Side-chain swaps in a nanobody against a RelE family toxin

The target, a RelE family toxin from Lactobacillaceae: MEVNFYQAGCKNFFKKHVQQTDLIKSRITAAIDQERLTGMSKVKLASRHRVNGCPVYEFRLNLGKIGSARLAFTVANEQATVYFISSKLQKSSFSHDVERIIEKIC

The starting nanobody: EVQLVESGGGLVQPGGSLTLSCAASGFTISSYVSAWYRQAPGKKRELVAGIYSSGRKYYMDSVKGRFTISRDNAKNSVYLQMNSLRAEDTAVYYCATFELRPTEGGYEVALDLWGQGTLVTVSS

In silico complex, binder last:
């Protein structure tokens, strides 16, 4: 499926990975596709708030030598939007940042 | 040693057809996710088509109905059949293979392998 990256929530992460941006995006896309095909069994809710009526999911992605990331995303109409990506894996910090980003959308 | 080698790129006229091949060595390609990416001059690398280990396929919208990804397990190879080619399909095409291992709460990427690329030029 097509995956869009919300710039306000993703730009800081990608600035740290300028040379690997395309690779990371391709792996995020593959992971979201895999999760949809397997019934969304690995995700948790990133926030109790919704974006355009869609729940905001999160999962972790270990990118090997690049490092690990946690991402927050929605899925609608065969498209996904990643609203926030962070290399910080602590849940409370991540949830706070996600809610700050999606407040400005909703 | 593990390796992906692309072939089949070249010059073709608009409306023409071309078949790209990706031969894997050192591992069994059918156990992993395989995909074709492309990068046009001055543009970002983009996903074109992919095939899961299960055989399920996916395509970007602009190539649906024109491109077909396939896998031949006996030849340990993945193919991209490109029909009705357009000038905007001009790019270096890359084959990639990787494993997505499920973990608690997410995924881990393993075996993240790329080929060297093959140039496709669509020009009159």
């Amino acid at each position: 499926m097509e995956v869009n990256f919300y710039q306000a929530g993703c730009k800081n992460f990608f600035k740290k990975h300028v040379q690997q941006t395309d690779l990371i995006k391709s792996r995020i896309t593959a992971a979201i596709d895999q999760e949809r095909l397997t019934g969304m069994s690995k995700v948790k809710l990133a926030s109790r708030h919704r974006v355009n009526g869609c729940p905001v999911y999160e999962f972790r992605l270990n990118l090997g030598k690049i490092g690990s990331a946690r991402l927050a995303f929605t899925v609608a109409n065969e498209q996904a939007t990643v609203y926030f990506i962070s290399s910080k894996l602590q849940k409370s910090s991540f949830s706070h940042d996600v809610e700050r980003i999606i407040e400005k959308i909703c | 040693e593990v390796q992906l080698v692309e072939s089949g790129g070249g010059l073709v006229q608009p409306g023409g057809s071309l078949t790209l091949s990706c031969a894997a060595s050192g591992f069994t390609i059918s156990s992993y996710v395989s995909a074709w990416y492309r990068q046009a001059p001055g543009k970002k690398r983009e996903l074109v088509a992919g095939i899961y280990s299960s055989g399920r396929k996916y395509y970007m919208d602009s190539v649906k109905g024109r491109f077909t990804i396939s896998r031949d397990n006996a030849k340990n190879s993945v193919y991209l059949q490109m029909n009705s080619l357009r000038a905007e399909d001009t790019a270096v095409y890359y084959c990639a293979t990787f494993e997505l291992r499920p973990t608690e709460g997410g995924y881990e990427v393993a075996l993240d392998l790329w080929g060297q690329g093959t140039l496709v030029t669509v020009s009159s």

The site combines a helical face of the target, roughly L23 to E35, with a strand carrying R60 and N62. The binder's CDR3 pairs with that strand and lays side chains against the helix, which CDR2 and framework residues also touch. Numbering is sequential along each chain, not by an antibody scheme.

All structures and outcomes here are computed, not measured. Each round starts from the best design so far, and its swaps, all in the binder, are kept only if it ranks better.

1. Y to F at position 58 ranks about the same as the start. This CDR2 tyrosine only grazes target D33, and phenylalanine makes no lasting contact, so the hydroxyl seems to contribute little.

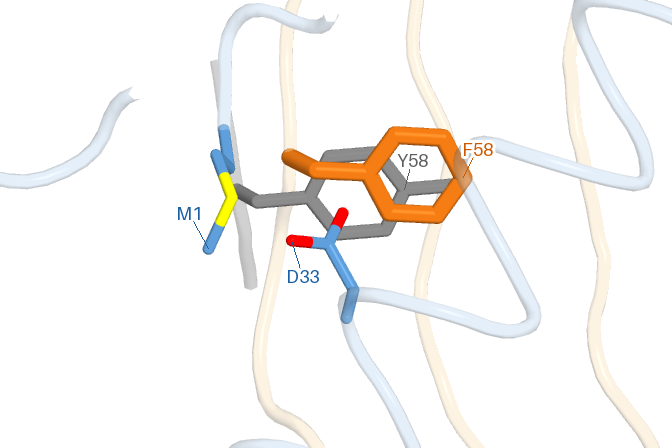
Y to F at position 58, with the old side chain gray, the new one orange, and target M1 and D33 blue. Only one of the repeated predictions is pictured each time, with dashes for its possible hydrogen bonds; some don't hold up in repeat predictions, and the text doesn't count them.

2. F to D at position 98 ranks worse. The CDR3 ring lies against target R27 and A30. Aspartate forms a salt bridge with that arginine instead, but the pose shifts and CDR2 leaves target L37. A charge pair apparently cannot replace the ring's packing.

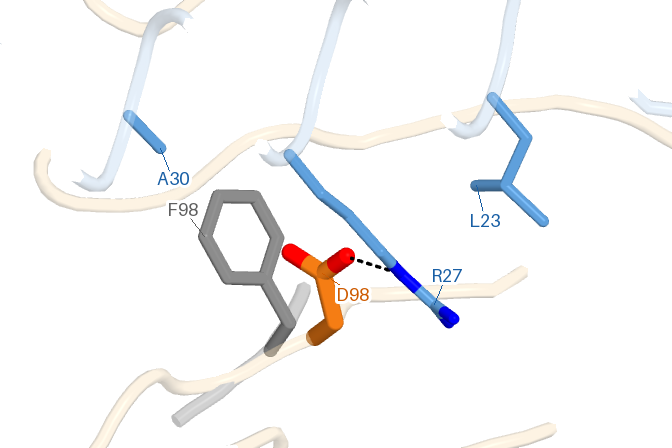
F to D at position 98, beside target L23, R27 and A30.

3. With L to V at position 100 and E to D at position 104, the design ranks worse. Valine still meets target A30, A31 and Q34, and aspartate keeps the backbone hydrogen bond to target R60. Nearby, binder F98 loses target A30 and the CDR2 contacts rearrange. Neither swap can be blamed alone.

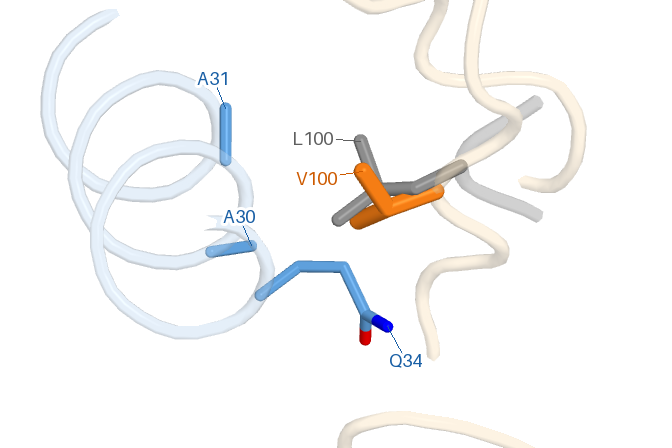
L to V at position 100, beside target A30, A31 and Q34.

4. R to M at position 56 and Y to Q at position 107 together rank far worse. Binder R56 rests on target L37, while binder Y107 sits against target Q34, E35 and K42 and pairs its backbone with the strand. The variant cannot be placed reliably. Losing the aromatic ring is a plausible cause, though this round does not separate the swaps.

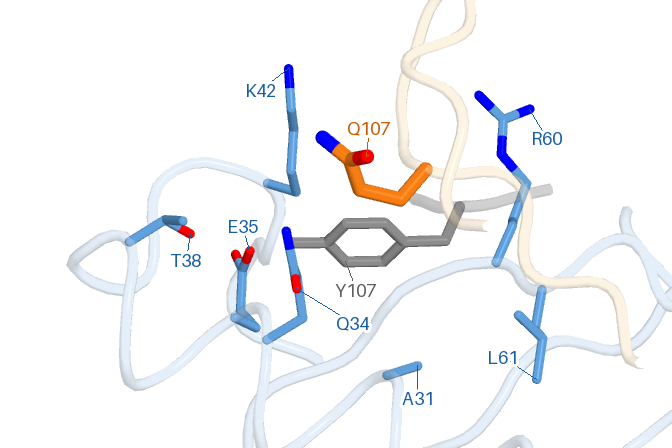
Y to Q at position 107, laid onto the earlier pose near target Q34, E35, K42 and R60.

5. G to D at position 105 with L to N at position 111 ranks better, and both are kept. Aspartate preserves glycine's backbone pairing with target R60 and adds packing and a salt bridge to it. Position 111 makes no lasting contact either way. Elsewhere, binder T103 gains a backbone hydrogen bond to target K42 as binder E104 loses its own to target R60. The charge pair is the likeliest benefit, but it is not isolated.

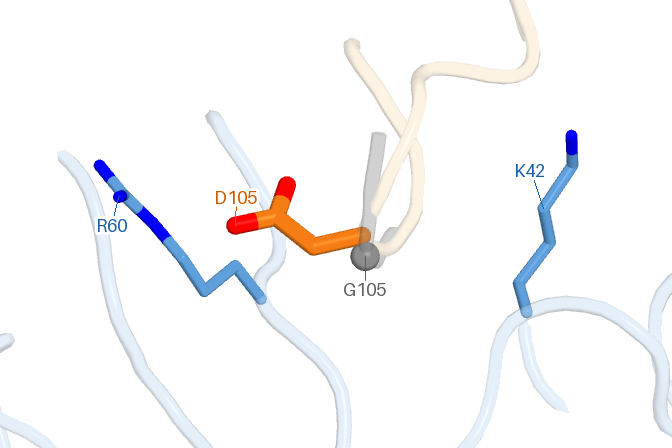
G to D at position 105, beside target K42 and R60.

6. E to Y at position 104 and V to I at position 109 leave the ranking essentially unchanged. Either residue at 104 just brushes target K42. Isoleucine keeps valine's contacts with target R27, N62 and L63 and also reaches L61, with no evident net benefit.

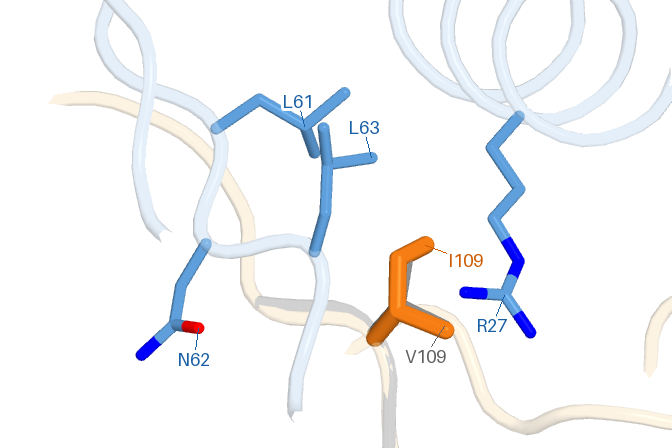
V to I at position 109, among target R27, L61, N62 and L63.

7. E to R at position 99 ranks better and is carried forward. Neither side chain holds a steady contact with the target, so the contacts do not explain why this CDR3 charge reversal helps.

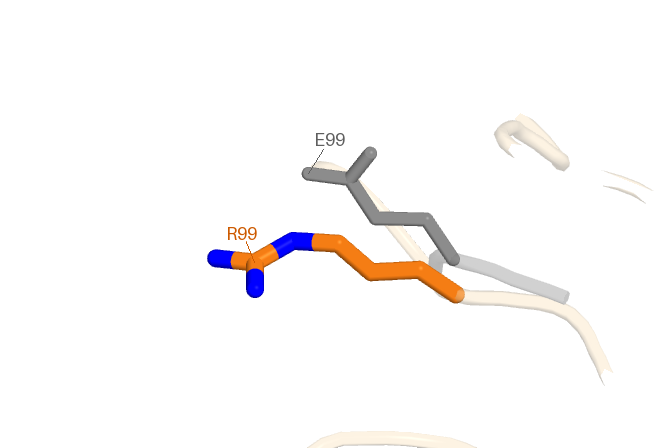
E to R at position 99, with no target residue close enough to draw.

8. Combining I to L at position 29 with L to V at position 100 ranks better, and both stay. Position 29, in CDR1, remains off the interface, and valine covers target A30, A31 and Q34 as leucine does. The same valine is part of a worse design in round 3, so the accompanying swap or the changed background presumably makes the difference.

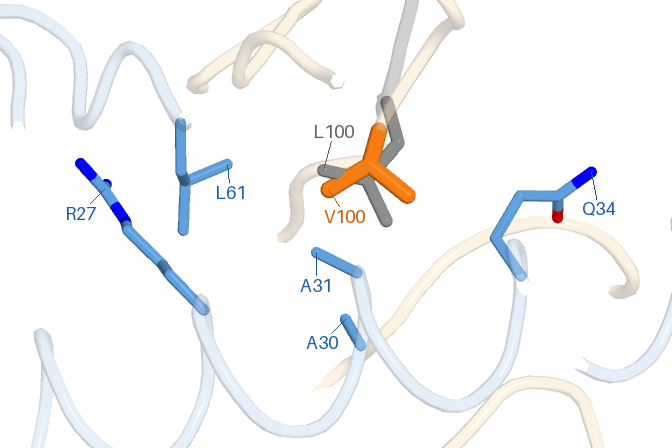
L to V at position 100, near target R27, A30, A31, Q34 and L61.

9. T to I at position 103 ranks worse. The backbone hydrogen bond to target K42 survives, and binder D105 even gains a salt bridge with target R70. The contacts leave the drop unexplained; perhaps this part of the loop prefers a polar side chain.

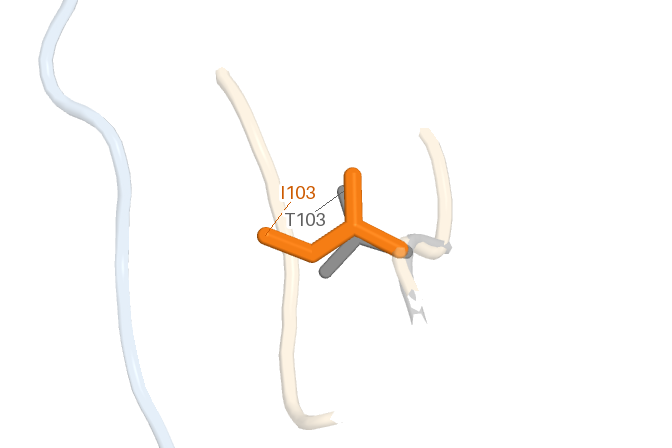
T to I at position 103, with no target residue close enough to draw.

10. With Y to H at position 107 and E to W at position 108, the design ranks far worse. Tryptophan takes over much of the tyrosine's seat among target A31, Q34, E35, K42 and F59, along with its strand pairing, whereas glutamate simply leans on target N62. Histidine is left against target R60. The pose shifts and binder F98 loses target R27 and A30, suggesting that the loop slips by one residue at the expense of helix packing.

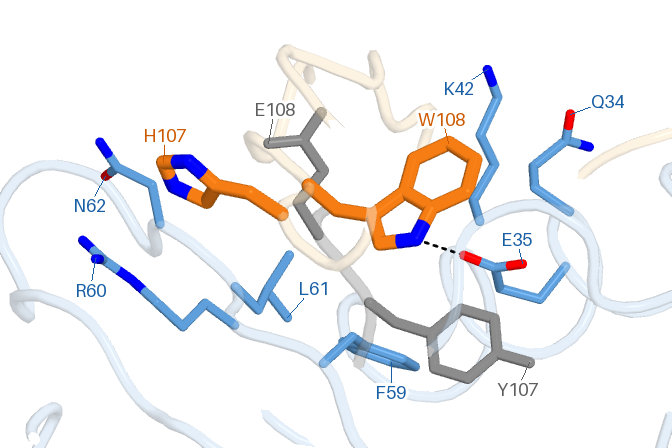
Y to H at position 107 and E to W at position 108, with the old binder laid onto the new pose near target Q34, E35, K42, F59 and R60.

11. Y to W at position 52 plus D to S at position 105 ranks worse. Both rings lie on target T29 and A30. Serine keeps the backbone pairing and packing with target R60 but cannot form the salt bridge. That loss is the likelier cause, although tryptophan may contribute.

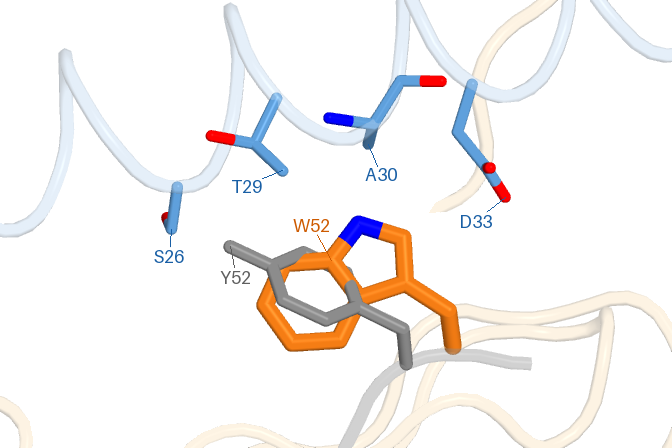
Y to W at position 52, beside target S26, T29, A30 and D33.

12. Swapping V to W at position 109 ranks worse. The indole retains target R27 and L63 and extends to G64, with backbone pairing intact, but binder F98 comes off target R27 and A30. Since isoleucine seems tolerated here, the trouble is probably bulk crowding a useful neighbour.

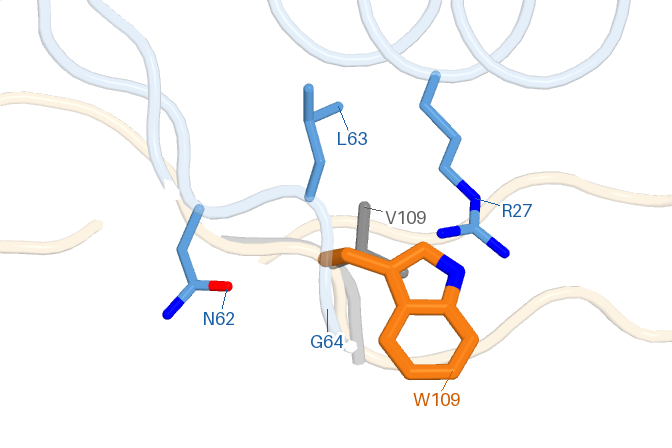
V to W at position 109, among target R27, N62, L63 and G64.

13. A to V at position 110 ranks better and joins the best design so far. Neither residue steadily touches the target, though binder Y52 now reaches target S26. Branched valine may favor an extended CDR3 backbone, but the contacts do not establish that.

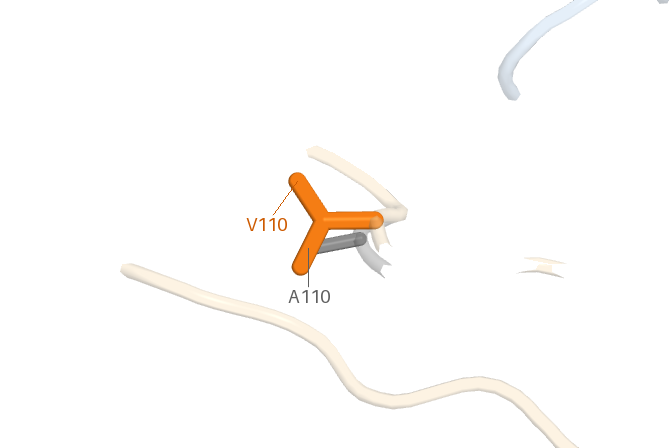
A to V at position 110, with no target residue close enough to draw.

14. Y to N at position 107 ranks far worse. Tyrosine nestles among target A31, Q34, E35, K42 and F59 and hydrogen bonds to target E35 and T38. With asparagine, no dependable pose emerges. This lone swap shows the tyrosine's importance, and, with rounds 4 and 10, suggests that smaller polar side chains cannot fill its pocket.

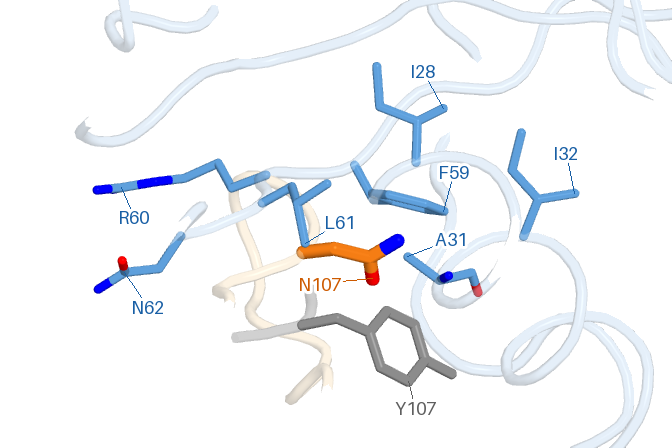
Y to N at position 107, laid onto the earlier pose near target A31, F59, R60 and N62.

15. For V to I at position 33, the ranking is far worse. This CDR1 valine only skims target A30, while isoleucine presses against it. Binder Y52 loses target S26, and binder Y107 loses its hydrogen bond to target T38. The extra carbon may wedge the binder out of its fit on the helix.

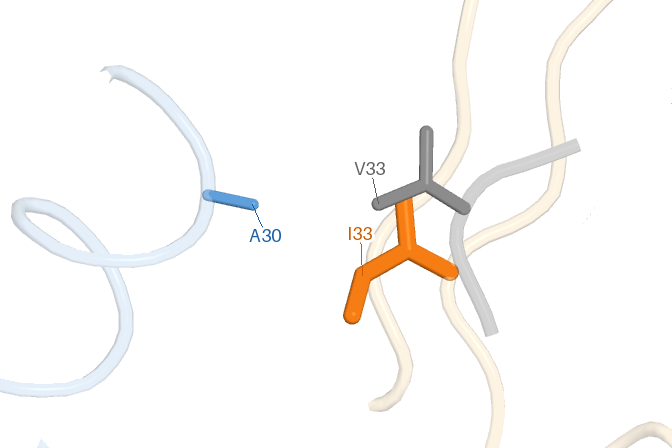
V to I at position 33, beside target A30.

16. G to L at position 106 ranks far worse. Glycine passes lightly by target K42, F59 and R60. Leucine settles on that arginine, but binder D105 loses its backbone pairing and packing there, and binder V100 loses target Q34. The loop probably needs glycine's small size or backbone freedom.

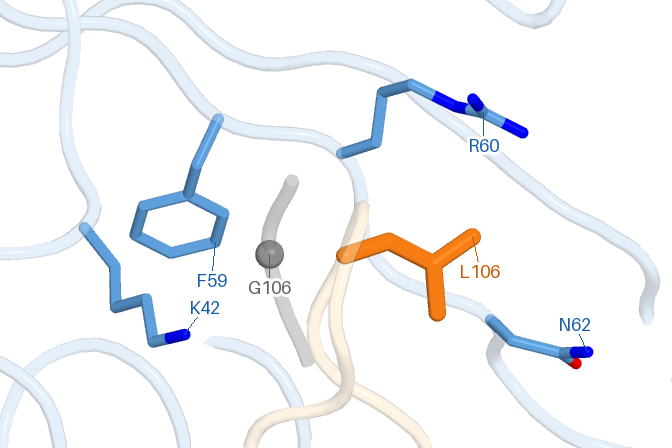
G to L at position 106, near target K42, F59, R60 and N62.

17. Y to Q at position 52 ranks worse. The ring rests on target S26 and T29, whereas glutamine scarcely reaches target T29 and D33. New hydrogen bonds from binder L47 and Y58 apparently do not make up for losing a flat surface against the helix.

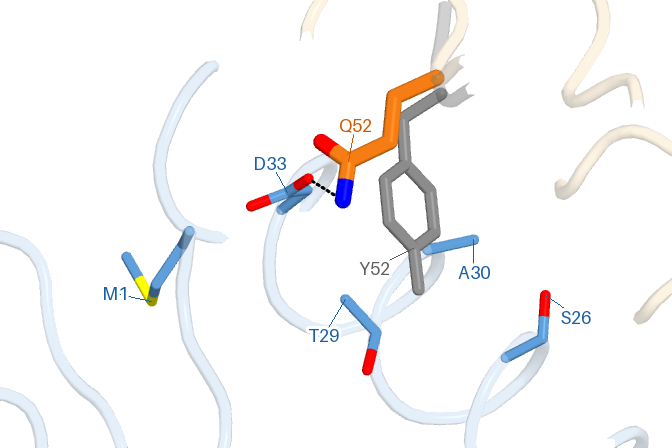
Y to Q at position 52, near target S26, T29, A30 and D33.

18. V to L at position 100 and D to G at position 105, both reversions, rank worse. Leucine meets the same helix residues as valine, but glycine keeps only the backbone pairing with target R60. Binder Y107 also loses target A31 and T38. This fits a role for the aspartate, again without isolating it.

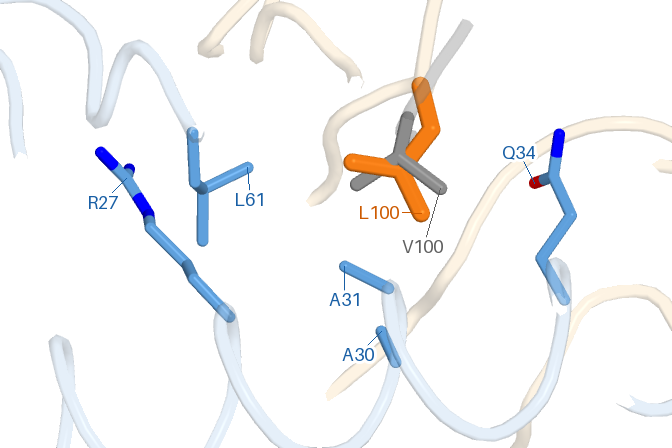
V to L at position 100, near target R27, A30, A31, Q34 and L61.

The best design overall comes from round 13 and ranks far better than the start, with a confidently predicted interface. Its new residues are L29, R99, V100, D105, V110 and N111.

Its sequence: EVQLVESGGGLVQPGGSLTLSCAASGFTLSSYVSAWYRQAPGKKRELVAGIYSSGRKYYMDSVKGRFTISRDNAKNSVYLQMNSLRAEDTAVYYCATFRVRPTEDGYEVVNDLWGQGTLVTVSS

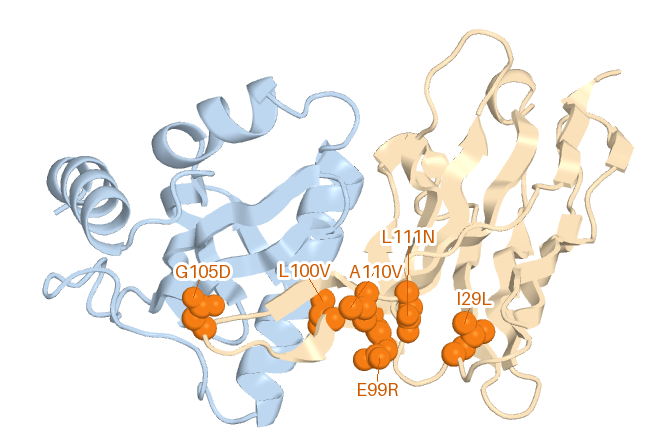
The final complex, with the target pale blue, the binder pale orange, and side chains that differ from the start as orange spheres.

Against this target, the predictions favor a CDR3 that pairs its backbone with target R60 and N62 and seats a tyrosine, at position 107, between helix and strand. They favor glycine at 106 and probably aspartate at 105, facing target R60. The helix suits aromatic rings at binder positions 52 and 98 and modest aliphatic side chains at 33, 100 and 109. Binder D112 keeps a salt bridge with target R27, though it is untested. Away from direct contact, arginine at 99 and valine at 110 each improve the ranking.

The predictions disfavor replacing the binder's interface rings with smaller polar groups, adding bulk at 33 or 106, tryptophan at 109 and isoleucine at 103. A new contact tends not to pay when it displaces the helix packing or strand pairing already in place.